The target is a type II toxin-antitoxin system HicA family toxin from Microbacterium aurum.

Target sequence: MSPLPAQTTRKELIARLRAMGFDGPFAGTGKHPEFMQRGAQTVRLPNKHSQKSDIGRTLLANILRNAGITTIEWEQAG

Starting nanobody, numbered sequentially along the chain: QVQLQESGGGLVQPGGSLRLSCAASGSTSRIRAMGWYRQPPGKQREWVATISRGGGTWYADSVKGRFAISRDNAKNTVYLQMNDLKPEDTAVYYCNAFIDDDQSWGQGTQVTVSS

This is the structural model for those sequences.
Amino acid sequence: MSPLPAQTTRKELIARLRAMGFDGPFAGTGKHPEFMQRGAQTVRLPNKHSQKSDIGRTLLANILRNAGITTIEWEQAG
Amino acid sequence: QVQLQESGGGLVQPGGSLRLSCAASGSTSRIRAMGWYRQPPGKQREWVATISRGGGTWYADSVKGRFAISRDNAKNTVYLQMNDLKPEDTAVYYCNAFIDDDQSWGQGTQVTVSS
């Protein structure tokens, strides 16, 4: 069973976060990457410099877990 | 293109209820989510609620437990049931449709909560 895709894109991550009510992306400061925000919740985004923009399953799982977003929410935001 | 038509706004007393509707027409098959934003007097537009193609629903903290978003796919219409309305809910409410990484907006409907 695979509750998350093997890979997704930065664009798809942003689109689903917006559906969940996150605002952004906003520029980071210093060494911090771009982020999205919903109230007190912050999601750090992977660097956008890569032409592939692919996000693997492990990185996606870590991003969602750190933001308190369940795999069910991820699936439902698609 | 997608066109959005809101309705259901009005004047209501605190504690009252209203139901907003947003009918989508045009190229609606590509809509991945629809929702509501609002702009209170003198403030920036803020997110209220979203319903996705997959059936997920999300709410701003300020409206959780009081507002409910729903959808009738046969009519391409999204509803916002607003209960226990407060003066702070006074705003122009805008329907929004998210298509890929672009958005379509309705013209807005005024909701005024006042005694």
């Amino acid at each position: 069973m695979s509750p998350l895709p093997a890979q997704t894109t930065r664009k798809e991550l942003i689109a689903r976060l917006r559906a969940m009510g996150f605002d952004g992306p906003f520029a980071g400061t210093g060494k911090h990457p771009e982020f999205m925000q919903r109230g007190a919740q912050t999601v750090r985004l992977p660097n956008k410099h890569s032409q592939k923009s692919d996000i693997g399953r492990t990185l996606l799982a870590n991003i969602l877990r750190n933001a308190g977003i369940t795999t069910i929410e991820w699936e439902q935001a698609g | 293109q997608v066109q959005l038509q809101e309705s259901g706004g009005g004047l209501v007393q605190p504690g009252g209820s209203l139901r907003l509707s947003c009918a989508a027409s045009g190229s609606t098959s590509r809509i991945r989510a629809m929702g509501w934003y609002r702009q209170p007097p003198g403030k920036q537009r803020e997110w209220v609620a979203t319903i996705s193609r997959g059936g997920g629903t999300w709410y701003a903290d300020s409206v959780k437990g009081r507002f409910a978003i729903s959808r009738d796919n046969a009519k391409n219409t999204v509803y916002l049931q607003m209960n226990d309305l407060k003066p702070e809910d006074t705003a122009v409410y805008y329907c929004n449709a998210f298509i890929d990484d672009d958005q379509s907006w309705g013209q807005g409907t005024q909701v005024t909560v006042s005694s």

All structures and effects on binding described here are computed predictions, not measurements.

## Positions 32, 50 and 52

By your best estimate, does R32Y's replacement of arginine, within the combined swap R32->Y/T50->M/S52->N, leave binding stronger, weaker or unchanged? The variant as a whole is estimated to bind much more weakly. In the starting binder, CDR1's R32 forms a salt bridge with target E12, while CDR2's T50 and S52 hydrogen-bond to the target backbone at A19 and Q76. The variant has no reliable pose, so no single swap can be blamed.

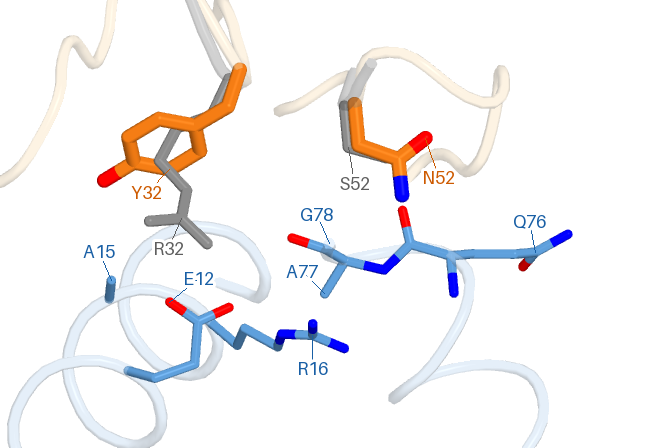
R32->Y and S52->N, laid onto the earlier pose near target E12, R16 and Q76, with old side chains gray, new ones orange and target residues blue. These views use one predicted model apiece and draw its polar contacts as dashes; a bond that most other predictions lack is treated as absent in the text.

## Positions 52, 54 and 101

Would you expect S52->A/G54->Y/D101->G to destabilise the complex? Yes, probably severely. The swaps remove the binder's S52 hydroxyl and the salt bridge from CDR3's D101 to target K11, and add a ring beside target Q76 and G78. The model cannot place this variant with confidence.

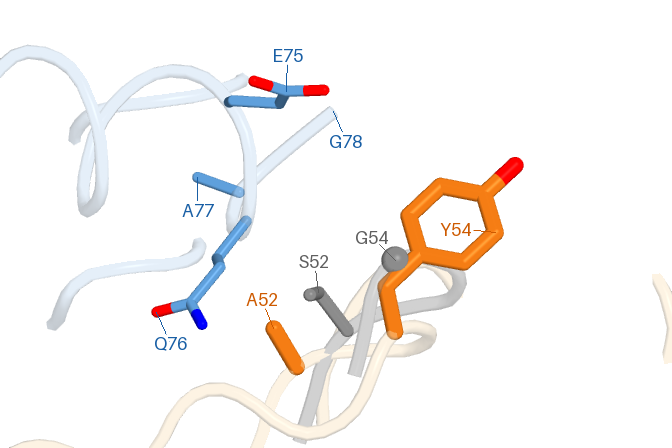
S52->A and G54->Y near target E75, Q76, A77 and G78.

## Positions 58 and 98

What is the expected outcome of W58->F/F98->R? Probably unchanged binding. In CDR2, F58 still covers target M20, Q76 and A77 but lacks tryptophan's hydrogen bond to E73. In CDR3, R98 lies against target R18 as phenylalanine did, now with a like charge. A new backbone hydrogen bond from binder G54 to target G78 may compensate. The starting design remains the baseline.

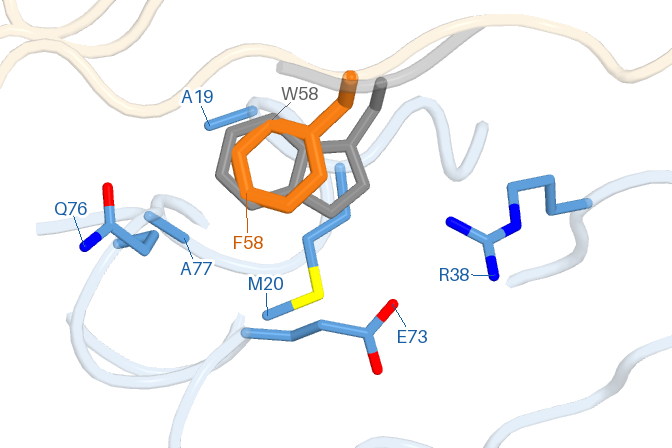
W58->F among target M20, E73, Q76 and A77.

## Positions 28 and 98

True or false: T28->V/F98->A strengthens binding. False; predicted binding gets far weaker. Binder T28, in CDR1, has no lasting target contact, while F98 rests on target R18. With no dependable pose for the variant, the cause stays unclear.

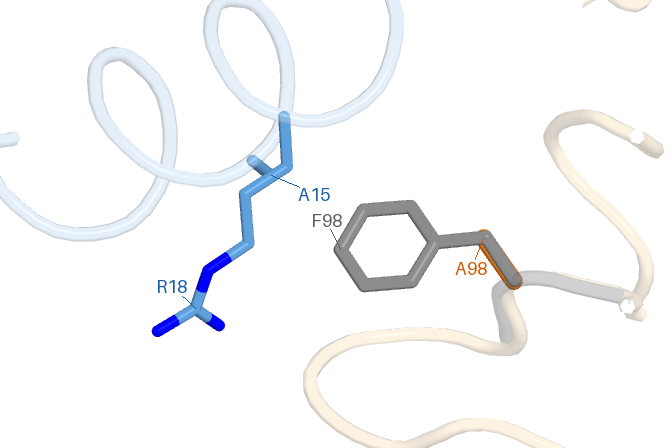
F98->A, laid onto the earlier pose beside target A15 and R18.

## Position 103

Is Q103->R predicted to strengthen or weaken binding? Strengthen it. The CDR3 glutamine makes no steady contact, and the arginine sits near target R18, a like charge that hardly explains a gain. The benefit may be indirect: binder R32 and A33 now touch target A15 and A19 respectively, and the D101 backbone hydrogen-bonds to R18. This variant becomes the baseline.

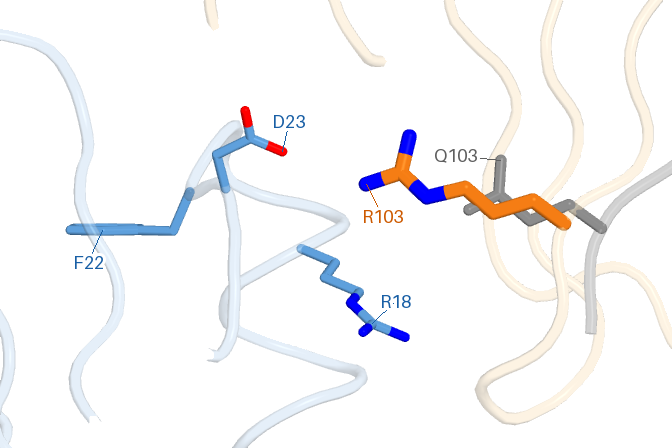
Q103->R near target R18, F22 and D23.

## Positions 33 and 100

Judge A33->L/D100->Y: does predicted binding drop? Yes, it drops. CDR1's L33 meets target A19 as alanine did. CDR3's Y100, replacing an aspartate that grazed target A15, lies against K11 and hydrogen-bonds to E12. However, binder R32, W47 and F98 lose their respective contacts with target A15, R38 and A19, suggesting that the added bulk shifts the binder.

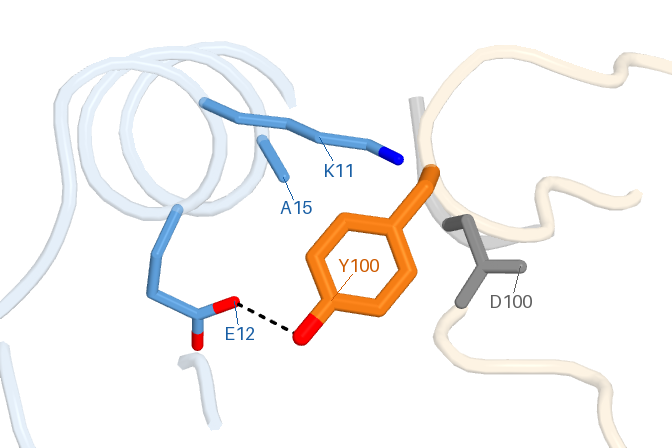
D100->Y beside target K11, E12 and A15.

## Position 100

Would you estimate that D100->N strengthens, weakens or preserves binding? Preserves it, by this estimate. The aspartate only brushes target A15, and asparagine finds no regular partner, so this charge seems dispensable. Binder F98 leaves target A19 and the D101 backbone bond to R18 disappears, at little apparent cost. The baseline keeps D100.

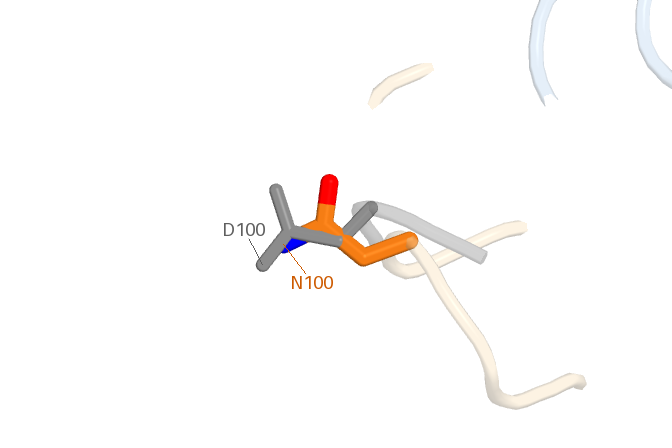
D100->N, with no target residue close enough to be drawn.

## Position 56

Is G56->A likely to destabilise the complex? Yes, it likely does. This CDR2 glycine just grazes target Q76. Alanine presses against it, while binder A33 loses target A19. There may be little room for a side chain, or the loop may need glycine's backbone freedom.

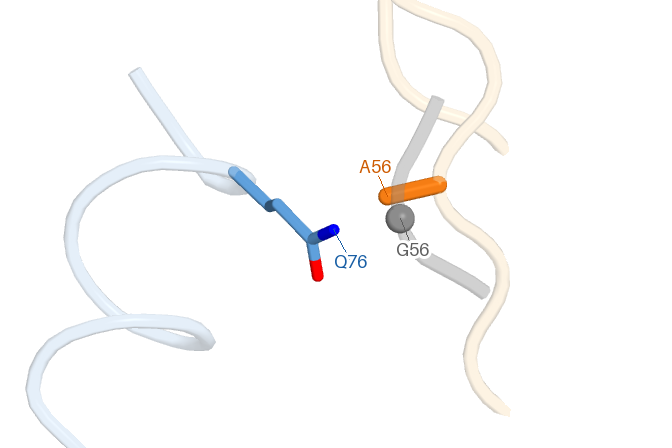
G56->A beside target Q76.

## Lysine at position 32

What should we expect from R32->K? Probably diminished binding. Lysine keeps the salt bridge to target E12 but loses arginine's packing against A15. Binder A33 and W47 also part from target A19 and R38. Positive charge alone appears insufficient.

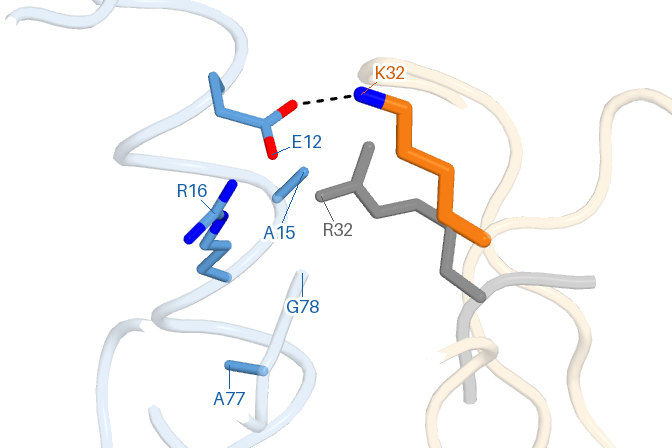
R32->K near target E12, A15 and R16.

## Histidine at position 32

True or false: R32->H improves binding. False; binding is predicted to weaken. Shorter and mostly neutral, histidine keeps the contact with target A15 but loses the E12 salt bridge, and binder A33 again leaves target A19. Arginine probably suits this spot because it provides charge and packing together.

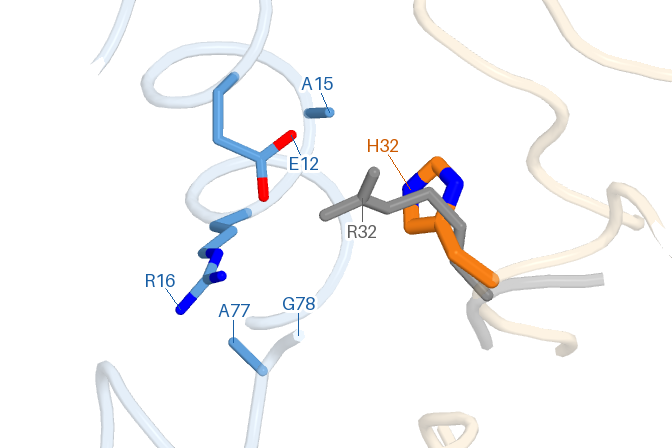
R32->H near target E12, A15 and R16.

## Position 52

Does the model predict stronger or weaker binding for S52->R? Much weaker. The binder's small serine hydrogen-bonds to the backbone of target Q76 and nestles against A77. Arginine yields no credible pose, plausibly because it cannot fit so close to the target's main chain.

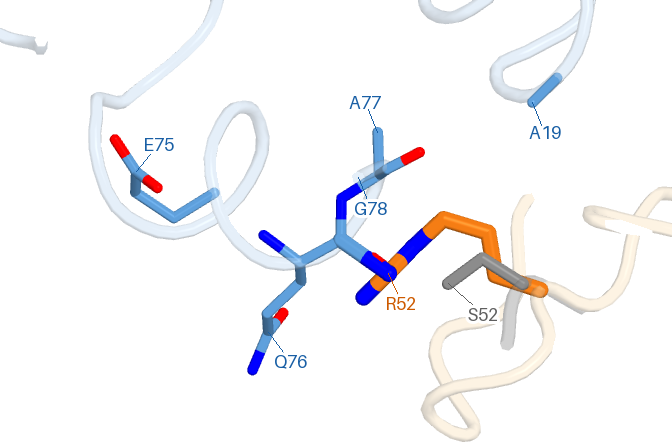
S52->R near target A19, Q76, A77 and G78.

## Positions 54 and 56

Judge G54->A/G56->S: does modelled binding fall? Yes, steeply. Binder A54 loses glycine's faint contact with target Q76 and G78, while S56 leans on Q76. These modest changes do not explain so large a fall, though the CDR2 turn may be strained.

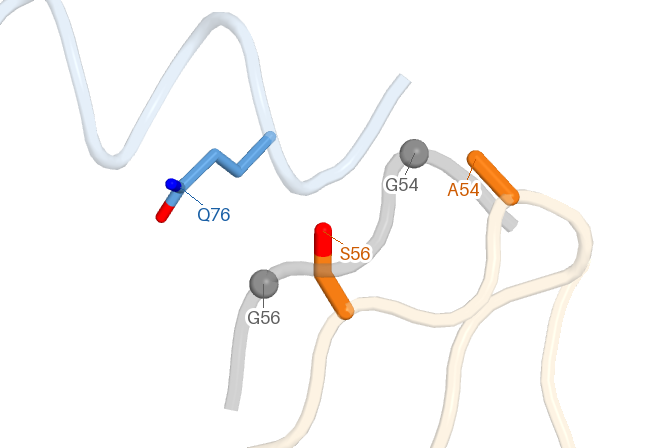
G54->A and G56->S beside target Q76.

## Positions 50, 54 and 99

What is your best estimate for T50->S/G54->K/I99->Y? Stronger binding, by this estimate. Binder K54 goes well beyond glycine's light touch, forming a salt bridge with target E75 and lying along Q76 and G78. Neighbouring R53 gains a hydrogen bond to the G78 backbone. S50 keeps threonine's bond to the target A19 backbone without its packing, and position 99 in CDR3 still has no steady contact. Binder F98 leaves target A19, and D101 loses its backbone bond to R18. Lysine is a plausible contributor, but it is not tested alone. All three swaps enter the baseline.

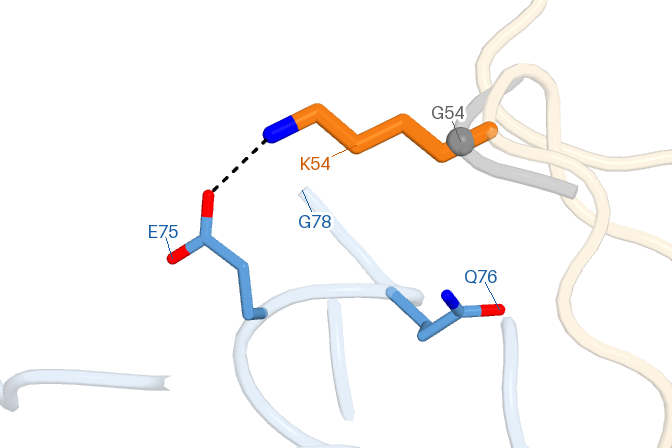
G54->K beside target E75, Q76 and G78.

## Positions 56, 58 and 98

Would you expect G56->T/W58->L/F98->I to make the complex less stable? Yes, probably far less. Binder T56 trades glycine's backbone hydrogen bond to target Q76 for packing. L58 still covers target M20, Q76 and A77 but loses E73, and I98 touches R18 and A19 instead of A15 and R18. Binder S52 and R53 lose their bonds to the target backbone, and A33 leaves A19. A disrupted CDR2 seems to outweigh a new salt bridge from binder R103 to target D23.

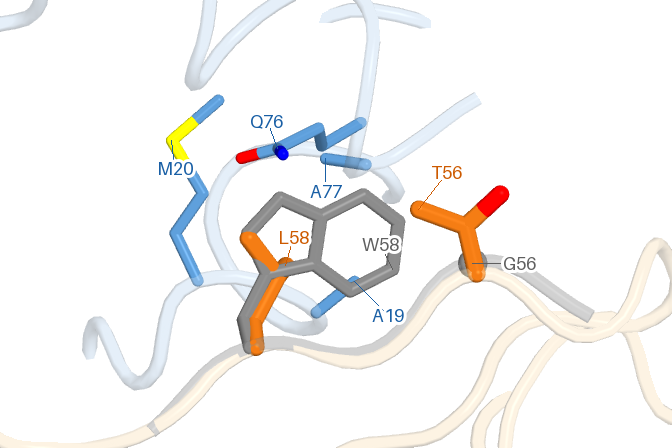
W58->L and G56->T near target M20, Q76 and A77, with the old binder laid onto the new pose.

## Position 102

What is the expected effect of D102->G? Probably unchanged binding. Neither residue at this CDR3 position holds a contact with the target, so there is little to lose or gain. The baseline stays as it is.

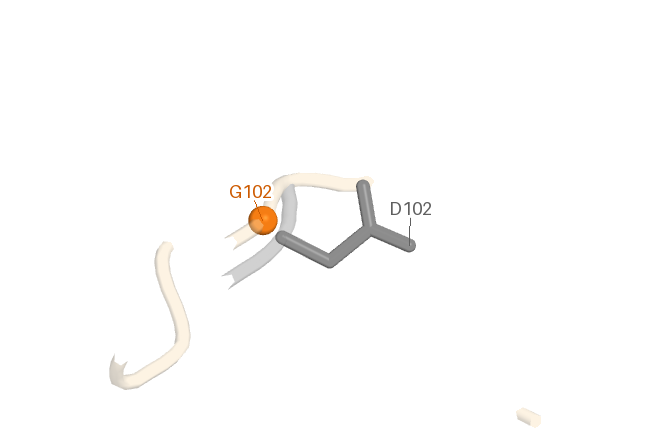
D102->G, with no target residue near enough to show.

## Position 100 again

True or false: D100->N strengthens binding on the present baseline. False; predicted binding is essentially unchanged. Neither aspartate nor asparagine steadily engages the target here, and the swap is not kept.

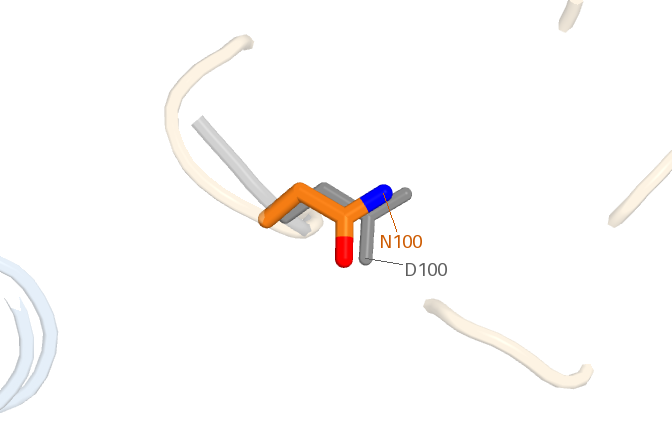
D100->N, with no target residue within drawing range.

## Positions 32, 55 and 101

Is R32->Q/G55->R/D101->G predicted to strengthen or weaken binding? Weaken it. Binder Q32 and G101 give up the salt bridges to target E12 and K11, and only skim A15 and R18. In CDR2, R55 finds no partner where glycine grazed target Q76. Binder S52 gains contact with target A77, but R53 loses its bond to G78. The loss agrees with the other swaps at 32, though the causes cannot be separated.

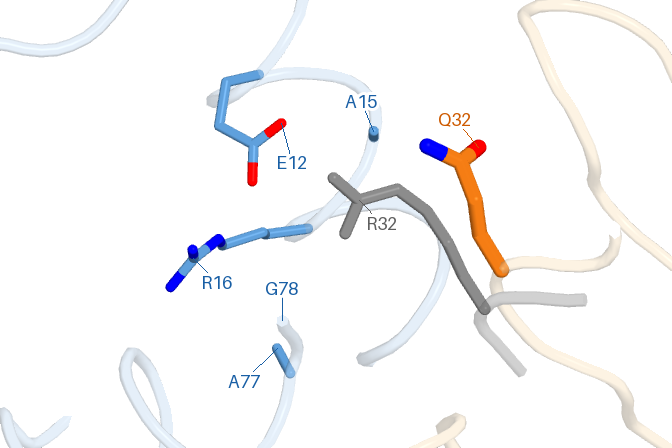
R32->Q near target E12, A15 and R16.

## Positions 98 and 102

Judge F98->A/D102->G: does predicted binding drop? No, it climbs. Binder A98 keeps the contact with target R18 but releases A15, and G102 now brushes R18. Framework Y37 packs against and hydrogen-bonds to target D23, and the binder's D100 backbone bonds to R18. In exchange, binder W47 leaves target M20, S50 loses its bond to A19, and D101 loses its K11 salt bridge.

Since D102->G alone changes little, the gain probably comes from F98->A or the pairing, perhaps because removing the ring lets the binder settle differently. The same alanine fares badly alongside T28->V in the starting design, so context appears to matter. Both swaps are kept.

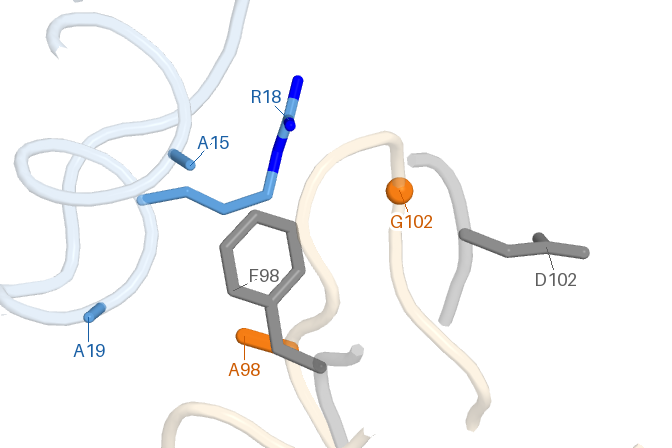
F98->A and D102->G near target A15, R18 and A19.

## What the predictions favor

The best design carries T50->S/G54->K/F98->A/I99->Y/D102->G/Q103->R. It has a confidently modelled interface and is predicted to bind far better than the starting nanobody.

Final sequence: QVQLQESGGGLVQPGGSLRLSCAASGSTSRIRAMGWYRQPPGKQREWVASISRKGGTWYADSVKGRFAISRDNAKNTVYLQMNDLKPEDTAVYYCNAAYDDGRSWGQGTQVTVSS

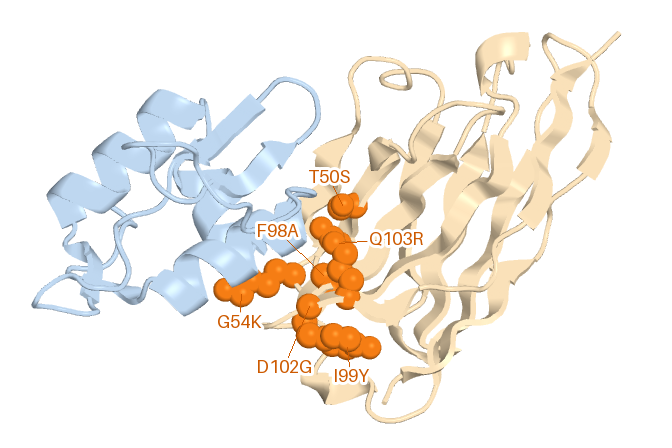
The whole final complex, with the target pale blue, the binder pale orange and side chains that differ from the start as orange spheres.

Along the target helix running through E12, A15 and A19, the predictions favor arginine at binder position 32, for both charge and packing, with alanine retained at 33.

At the target's C-terminal end, they favor a small serine at binder 52 and glycine at 56. Binder R53 and K54 join S52 in hydrogen-bonding to the target backbone, with K54 now bonding to E75's main chain. An aromatic residue at 58 covers target M20, Q76 and A77. Tryptophan also bonds to E73, though phenylalanine is tolerated in one combination.

Around target R18 and D23, they favor arginine at binder 103, which in the final model forms a salt bridge with D23 and bonds to the R18 and F22 backbone. Alanine suits 98 in this setting. Framework Y37 meets target D23, and W47 rests on G21 and R38.

The predictions argue against replacing R32, putting bulk at 52, adding a side chain at 56, or enlarging 33 and 100 together. The negative charges at 100 and 102 appear to matter little.